# Minibinder edits at the H-NS interface

The target was the DNA-binding protein H-NS from Rhodovulum adriaticum.

Target sequence: MPELENMSLSELKALRKDVDAAIASFEERKKAEARAALEEKAREMGFSLDEIVKAKGRRAKVPAKYRNPAEPSQTWSGRGRRPKWLEEALNAGKSLEDFLIG

Starting binder: SNMTKAEVLLYLLSLLDKADDLGEKINREGTEEAKQAFEDFFDGEVAAASREIVRRGGMTKEQAAEMMQFIRDQAEAM

The two are predicted to dock like this:
């Protein structure tokens, strides 16, 4: 555990950013795990692998929703784990809306 | 008309996403209001979705009940 009272303001802000990013990653991972668990449950109930893949494919084919204007090849669909470039921007105080495509 | 299995899965995934968000809100806020919203969602929207899926032939009544309980259990574990 870091000794918080010995940290500079700059170090505390960096720690806060890292914690916020970790929390966001945790939430997205839990959601992805929950979605995978539901898909497996559906398979146990007799849903075919083709139907499960079709449903996943529809979500995976959603066009990129966000783009880094500074480096346009960096995009994100809005689903799954947030990319590092976006986590850093959000931690710097930008809003997700700043990156919307269109 | 009847629901396809793909339509059922998409519907179930949308319910799971919302249930997970409500469960996360309970974890963040811990308020009785957040807990009530979670219960209201399952008593209302999820119950209605279960009936609709069964009515349109997407699942049996028993399958729908089992799946909705599974969704609830997943969201409570958030």
């Amino acid at each position: 555990m870091p000794e918080l009272e010995n940290m500079s303001l700059s170090e505390l802000k960096a720690l806060r950013k890292d914690v916020d990013a970790a929390i966001a990653s945790f939430e997205e991972r839990k959601k992805a795990e929950a979605r995978a668990a539901l898909e497996e449950k559906a398979r146990e109930m007799g849903f075919s692998l083709d139907e499960i893949v079709k449903a996943k494919g529809r979500r995976a084919k959603v066009p990129a929703k966000y783009r880094n204007p500074a480096e346009p090849s960096q995009t994100w669909s809005g689903r799954g784990r947030r990319p590092k470039w976006l986590e850093e921007a959000l931690n710097a105080g930008k809003s997700l809306e700043d990156f919307l495509i269109g | 008309s009847n629901m396809t299995k793909a339509e059922v899965l998409l519907y179930l995934l949308s319910l799971l996403d919302k249930a997970d968000d409500l469960g996360e809100k309970i974890n963040r806020e811990g308020t009785e209001e957040a807990k009530q919203a979670f219960e209201d969602f399952f008593d209302g929207e999820v119950a209605a979705a279960s009936r609709e899926i069964v009515r349109r032939g997407g699942m049996t009544k028993e399958q729908a009940a089992e799946m909705m309980q599974f969704i609830r259990d997943q969201a409570e574990a958030m």

None of these binders was made or tested, and all structures and binding effects are computed predictions.

## The surface around target L38 and M45

The first mutant carried Q63K, in helix 3 of the binder, where Q63 had hydrogen-bonded to the backbone of target M45. Predicted binding was essentially unaffected. K63 lay against M45 without the hydrogen bond, and binder L10 picked up target R59. Lysine's long aliphatic stem may have made up for the lost bond. The starting design remained the current lead.

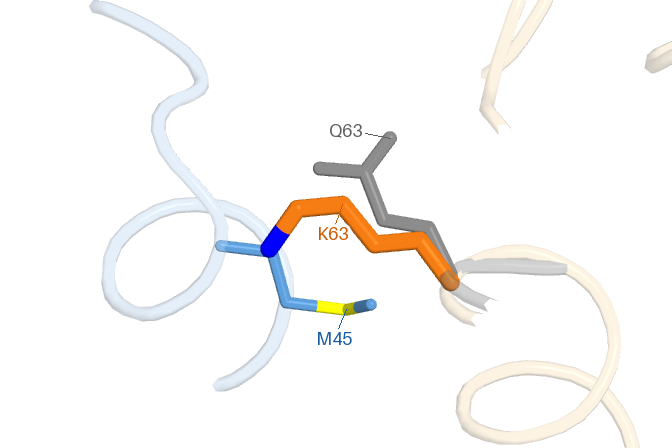
Q63K beside target M45, with the old binder laid onto the new pose, the old side chain in gray, the new one in orange and the target in blue. The close-ups each come from a single predicted structure, whose polar contacts are dashed; some don't hold up in repeat predictions, and the text doesn't count them.

E24V+F70K altered helices 1 and 3. Binder E24 had touched target E27, a like charge, while F70 had rested on target A37, L38 and K41. With this pair adopted, the binder was predicted to bind far more loosely, and the mutant was dropped. No reliable bound structure emerged. Replacing an aromatic ring with a positive charge beside L38 and K41 was a plausible cause, though the two edits were not separated.

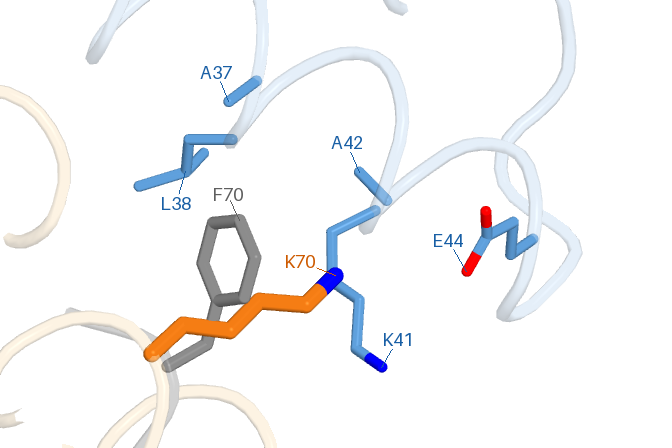
F70K with target A37, L38, K41, A42 and E44, the mutant laid onto the earlier design's pose.

S14D put an acid in helix 1, where the serine had made no consistent contact with the target. Computationally, this mutant bound comparably to the current lead, which stayed in place. D14 found no lasting partner either, so in this pose its charge probably had little to act on.

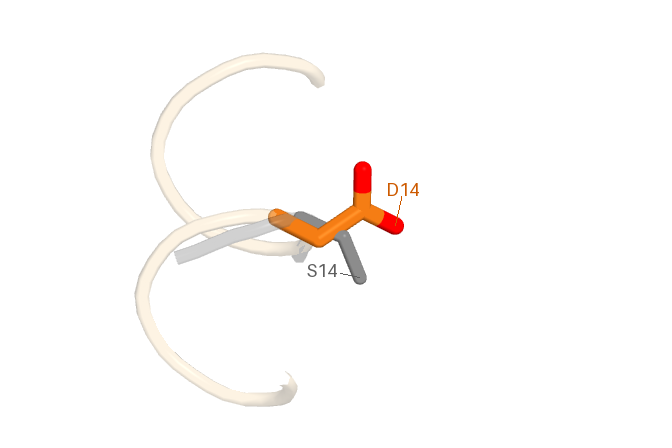
S14D, with no target residue near enough to be drawn.

Next came L12E+L16V+M59I+F70W. Binder L12, L16 and F70 had all converged on target L38, with L16 also reaching A34 and R35, and F70 reaching A37 and K41. M59, in a binder loop, had touched target F47. With these edits present, the predicted hold on the target loosened drastically, and they were set aside. The complex could not be modelled with confidence. Burying a glutamate against L38 would be costly, and reshaping the surrounding side chains may have compounded that, but no single edit could be blamed.

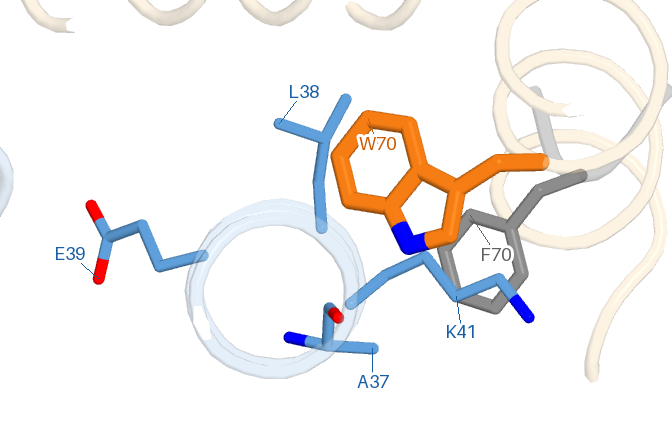
F70W with target A37, L38, E39 and K41, the mutant laid onto the earlier design's pose.

In A6E+D21L+E66K+F70K, binder A6 had only grazed target E51 and K54, and D21 had formed a salt bridge with target K31. Binder E66 had paired with target K41 and touched M45, next to F70 on the A37, L38 and K41 patch. Our model suggested that the combination severely hindered recognition, and it was not kept. Again there was no trustworthy pose. The mutant removed charge partners and put lysines near target K41, and its sharing F70K with an earlier large loss cast suspicion on that edit.

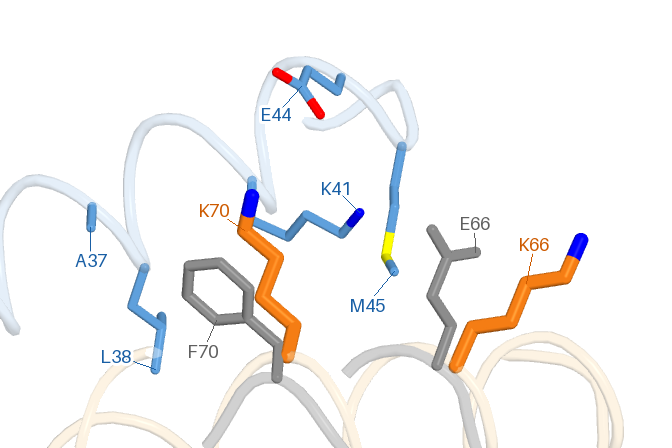
F70K and E66K with target A37, L38, K41, E44 and M45, the mutant laid onto the earlier design's pose.

## Along helices 1 and 3

L10Q+V46A changed a helix 1 leucine that had brushed target A55 and a helix 2 valine with no regular target contact. The modelled complex was about as tight as that of the current lead, which was retained. Neither Q10 nor A46 engaged the target steadily, so presumably little was lost or gained.

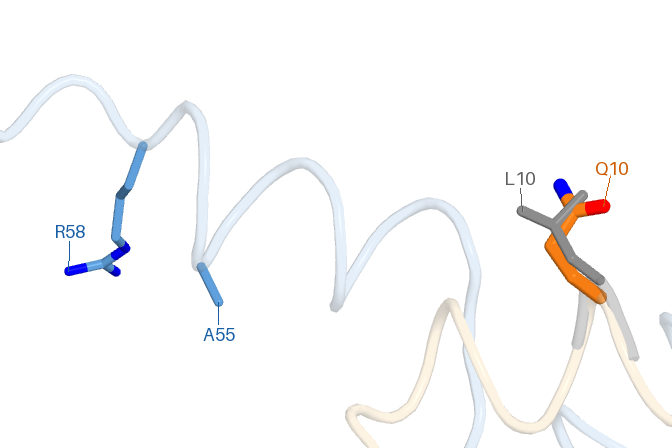
L10Q with target A55 and R58.

L13F enlarged a helix 1 residue that had sat against target R35 and L38. Predicted binding was diminished, and the leucine stayed. F13 kept those neighbors and also reached target E39, so the contacts alone did not explain the loss. The rigid ring may have fitted less well than leucine, or sat poorly beside the acid.

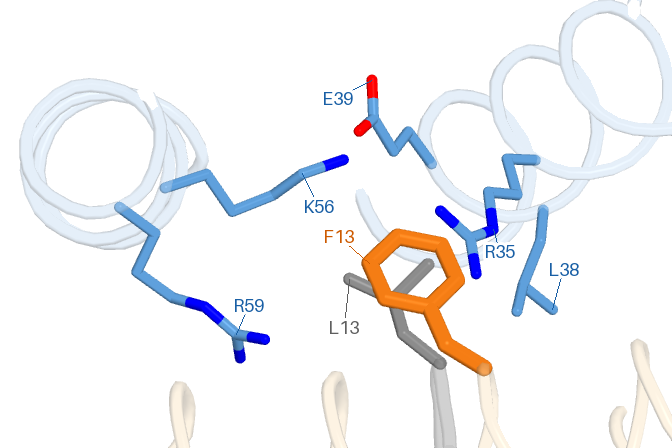
L13F with target R35, L38, E39, K56 and R59.

K5V+Q63W+E66W+M67W edited the start of helix 1 and a stretch of helix 3. Binder K5 had hydrogen-bonded to the backbone of target G46 and touched F47 and E51. Binder Q63 had bonded to the target's M45 backbone, E66 had paired with its K41, and M67 had nestled among its L38, K41, A42 and M45. Once these edits were in, the binder was expected to bind more loosely, and the mutant was discarded.

The pose shifted. V5 kept only target F47, W63 covered K41, A42 and M45, W66 touched L38 and K41, and W67 kept only L38. Binder D20 and F70 gained target K31 and A34 respectively, but V8 left target F47, L16 left L38, and the bridge from D21 to K31 broke. The tryptophans were probably too bulky together for the original arrangement.

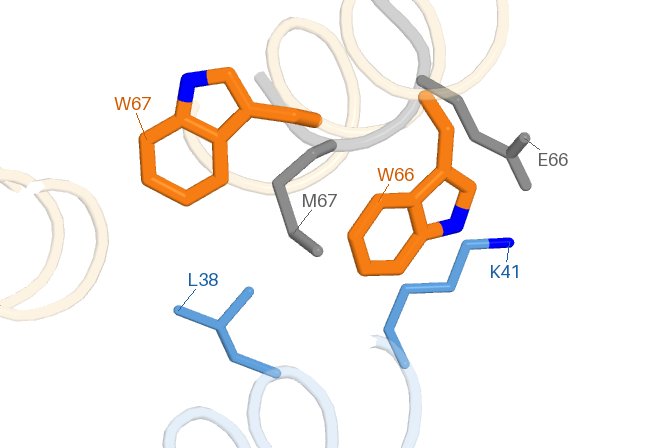
M67W and E66W with target L38 and K41, the old binder laid onto the new pose.

L16A+Q74Y shrank one side chain and enlarged another. Binder L16 had covered target A34, R35 and L38, while Q74, late in helix 3, had just skimmed A34 and A37. In the calculations the mutant bound unfavorably compared with the current lead and was not taken up. Y74 settled on both alanines, but A16 hardly reached L38. Lost packing at position 16 likely outweighed anything the tyrosine offered, although neither edit was tried alone.

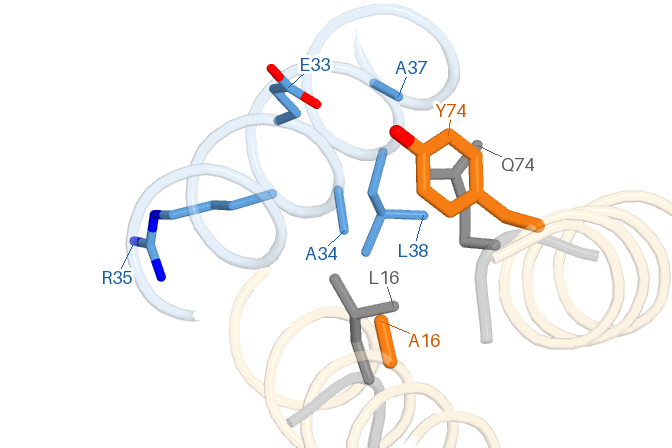
Q74Y and L16A with target E33, A34, R35, A37 and L38.

## Helix 3 opposite target A34 and A37

Q74L on its own replaced the same glutamine at the fringe of target A34 and A37. With the leucine present, the predicted hold on the target tightened, and this mutant became the current lead. L74 rested on A34, A37 and L38. Elsewhere binder D20 gained target K31, and D17 lost its salt bridge to target R35. Small alanine side chains leave a shallow nonpolar patch, which leucine probably covered better than a polar amide could.

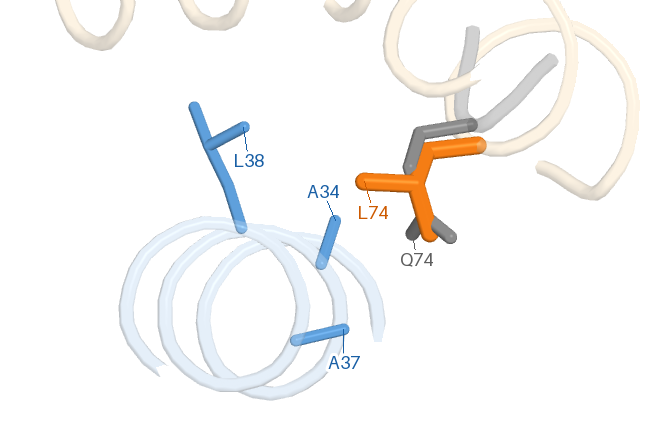
Q74L with target A34, A37 and L38.

Q63W+F70P was built on that lead, in which binder Q63 touched target M45 and F70 still lay on A37, L38 and K41. The model indicated that recognition was greatly hindered, so the pair was left behind. W63 stayed on M45, while P70 touched A34, A37 and L38 in a displaced pose. Binder L9 and L12 gained target L38 and D17 regained R35, but V8 lost target F47, and D21 and E24 lost their salt bridges to K31. Proline lacks the backbone NH that a helix needs, so it may have distorted helix 3 as well as removing the ring.

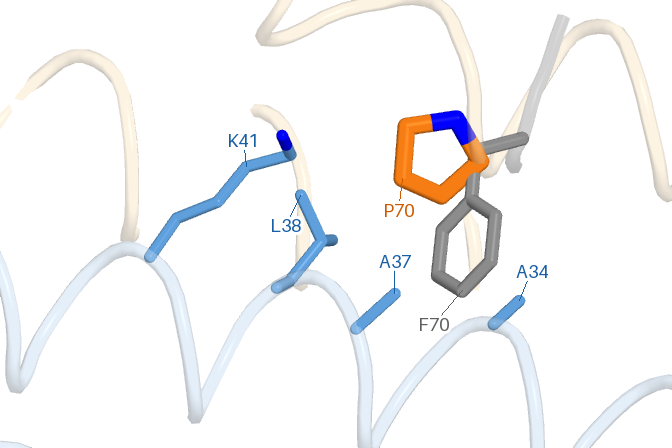
F70P with target A34, A37, L38 and K41, the old binder laid onto the new pose.

## Helix 1 opposite target R58 and R59

L9I+L10E+D20L+A48D fell mostly on helix 1. In the current lead's model, binder L9 had touched target S48 and L49, L10 had touched L49, and D20 had touched K31. Binder A48, in helix 2, had no steady partner. The new complex was predicted to be tighter, and all four edits were carried forward.

I9 sat among target F47, E51, I52 and A55, where L9 had been in the starting design. E10 formed a salt bridge with target R58 and leaned on R59, L20 covered K31 and A34, and D48 stayed clear of the target. Binder L12 regained target L38, D17 regained R35 and Q63 bonded to the M45 backbone again, while L74 slipped off L38. An acid facing arginines and a leucine along a lysine's stem both made chemical sense, but the gain belonged to the set.

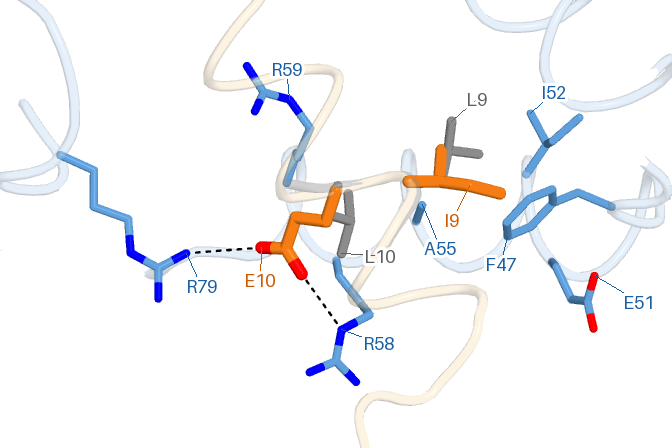
L9I and L10E with target F47, E51, I52, A55, R58, R59 and R79, the old binder laid onto the new pose.

S14D+Q63K revisited two earlier edits. Binder S14 now lightly touched target R59, and Q63 lay against target M45 while bonding to its backbone. Here predicted binding was enhanced, and the mutant took over as the current lead. D14 formed a salt bridge with R59, and K63 kept the glutamine's contacts. Each edit had been neutral in the starting design, so context or their combination seemed to matter. With R59 now within reach, D14 was the likelier contributor, though it was not isolated in this background.

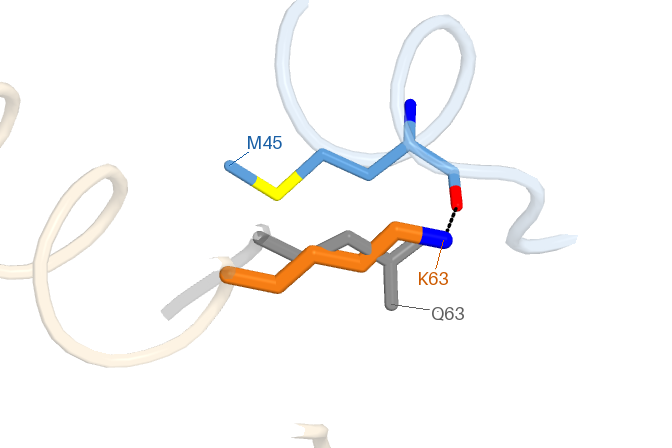
Q63K with target M45.

E10F+R28Q removed charges at either end of helix 1. Binder E10 had paired with target R58 and touched R59, and binder R28 had paired with target E27. After this change the modelled binder bound more loosely, and both charges were retained. F10 lay against the arginines with no salt bridge, and Q28 scarcely met E27. Binder D14 also lost its bridge to target R59, A6 left K54 and L12 left L38, though E24 gained packing on K31. Nonpolar contact apparently could not replace the charge pairing.

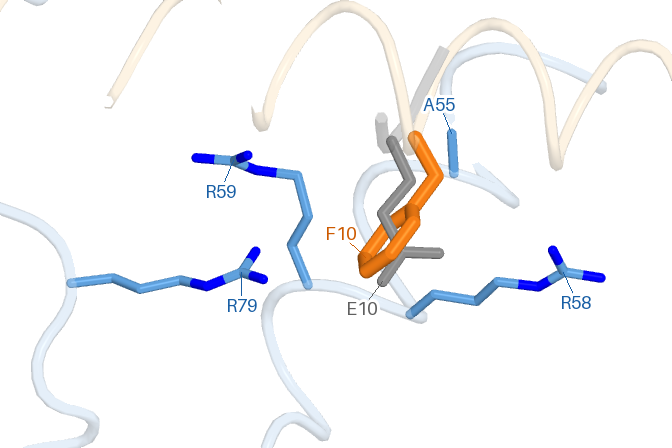
E10F with target A55, R58, R59 and R79.

## Across the binding face

L22M changed a helix 1 residue that had no persistent target contact. The computed binding was comparable to that of the current lead, and the edit was not adopted. M22 also stayed out of the interface, which probably explained the tolerance. A salt bridge appeared between binder E7 and target R58 without evident benefit.

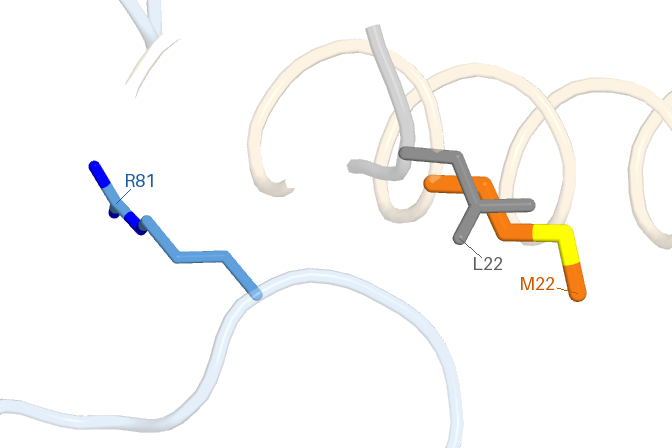
L22M with target R81.

E66R reversed the charge of the binder residue that had paired with target K41 and touched M45. With the arginine in place, the predicted grip held about steady, and the current lead was unchanged. R66 touched only M45. The bridge to K41 thus seemed dispensable, perhaps because exposed charge pairs compete with water.

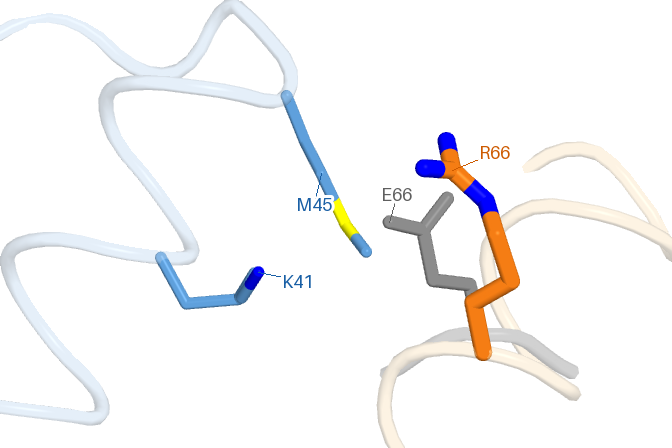
E66R with target K41 and M45.

L22I+K63D combined the noncontacting binder L22 with K63, which had touched target M45 and bonded to its backbone. Our model suggested no appreciable effect on recognition, and the current lead stood. I22 made no steady contact, and D63 stayed against M45 without the hydrogen bond. Neither that bond nor a positive charge appeared essential at position 63.

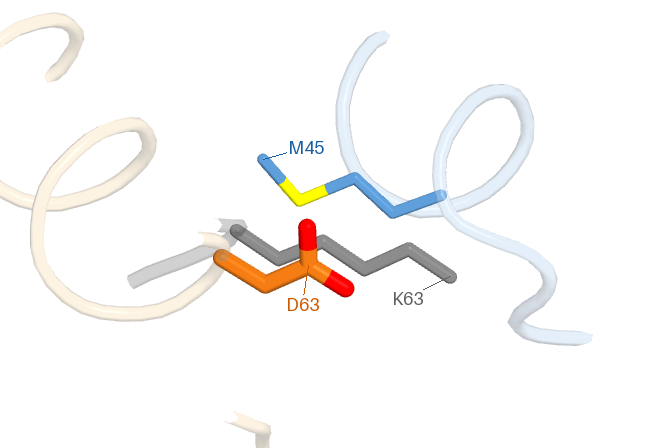
K63D with target M45.

I9L+E24F+K63Q+F70A spanned both contacting helices. Binder I9 had sat among target F47, E51, I52 and A55, and E24 had paired with target K31 while lying close to E27. Binder K63 had bonded to target M45, and F70 had covered A37, L38 and K41. This complex was predicted to be less tight than the current lead's, and the edits were not kept.

L9 retained only target I52 and A70 only K41. F24 spread over target E27, K30 and K31 without a salt bridge, and Q63 touched M45 without bonding. Binder L74 regained target L38, but L12 lost it and A6 lost K54. Thinner packing at positions 9 and 70 was a likely cause, though the edits were not separated.

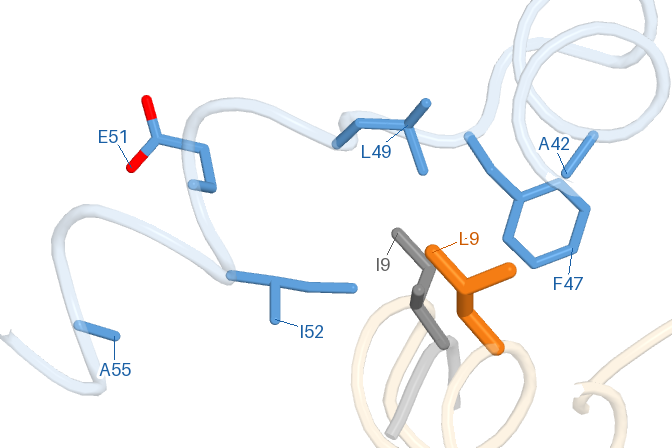
I9L with target A42, F47, L49, E51, I52 and A55.

## The resulting design

The best design overall carried L9I+L10E+S14D+D20L+A48D+Q63K+Q74L. It was predicted to bind far better than the starting binder, with a confidently modelled interface.

Final binder: SNMTKAEVIEYLLDLLDKALDLGEKINREGTEEAKQAFEDFFDGEVADASREIVRRGGMTKEKAAEMMQFIRDLAEAM

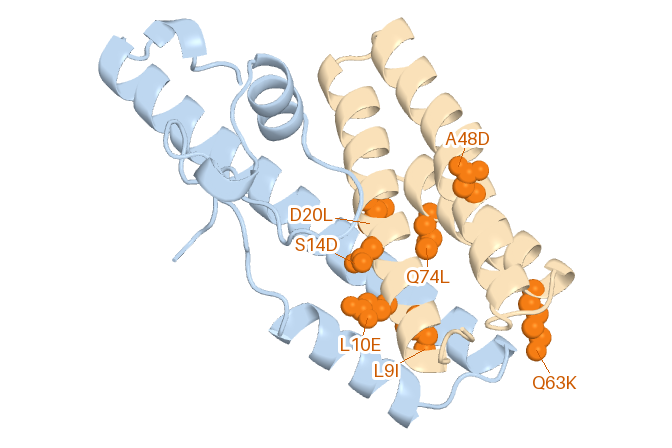
The whole final complex, with the target in pale blue, the binder in pale orange and side chains that differ from the start as orange spheres.

## What H-NS wants from a binder

The predictions favored a nonpolar center around target L38, formed by binder L12, L13, L16, M67, F70 and I71. Leucine at 74 extended it over target A34 and A37 and was the only edit to improve predicted binding alone. Binder L20 covered target K31 and A34, and a second patch around target F47 took binder V8, I9 and M59.

Around that center, the favored designs matched the target's charges: acids at binder 10, 14 and 17 faced target R58, R59 and R35, acids at 21 and 24 faced K31, and binder R28 faced E27. Most of this support came from combined edits. Binder positions 22, 63 and 66 tolerated some substitution, including charge reversal at the latter two.

The predictions argued against a ring at binder 13, clustered tryptophans in helix 3, and charges or smaller side chains in the nonpolar center. Every mutant that replaced F70 was predicted to bind worse, usually far worse, so keeping it was the favored choice, although it was never edited alone.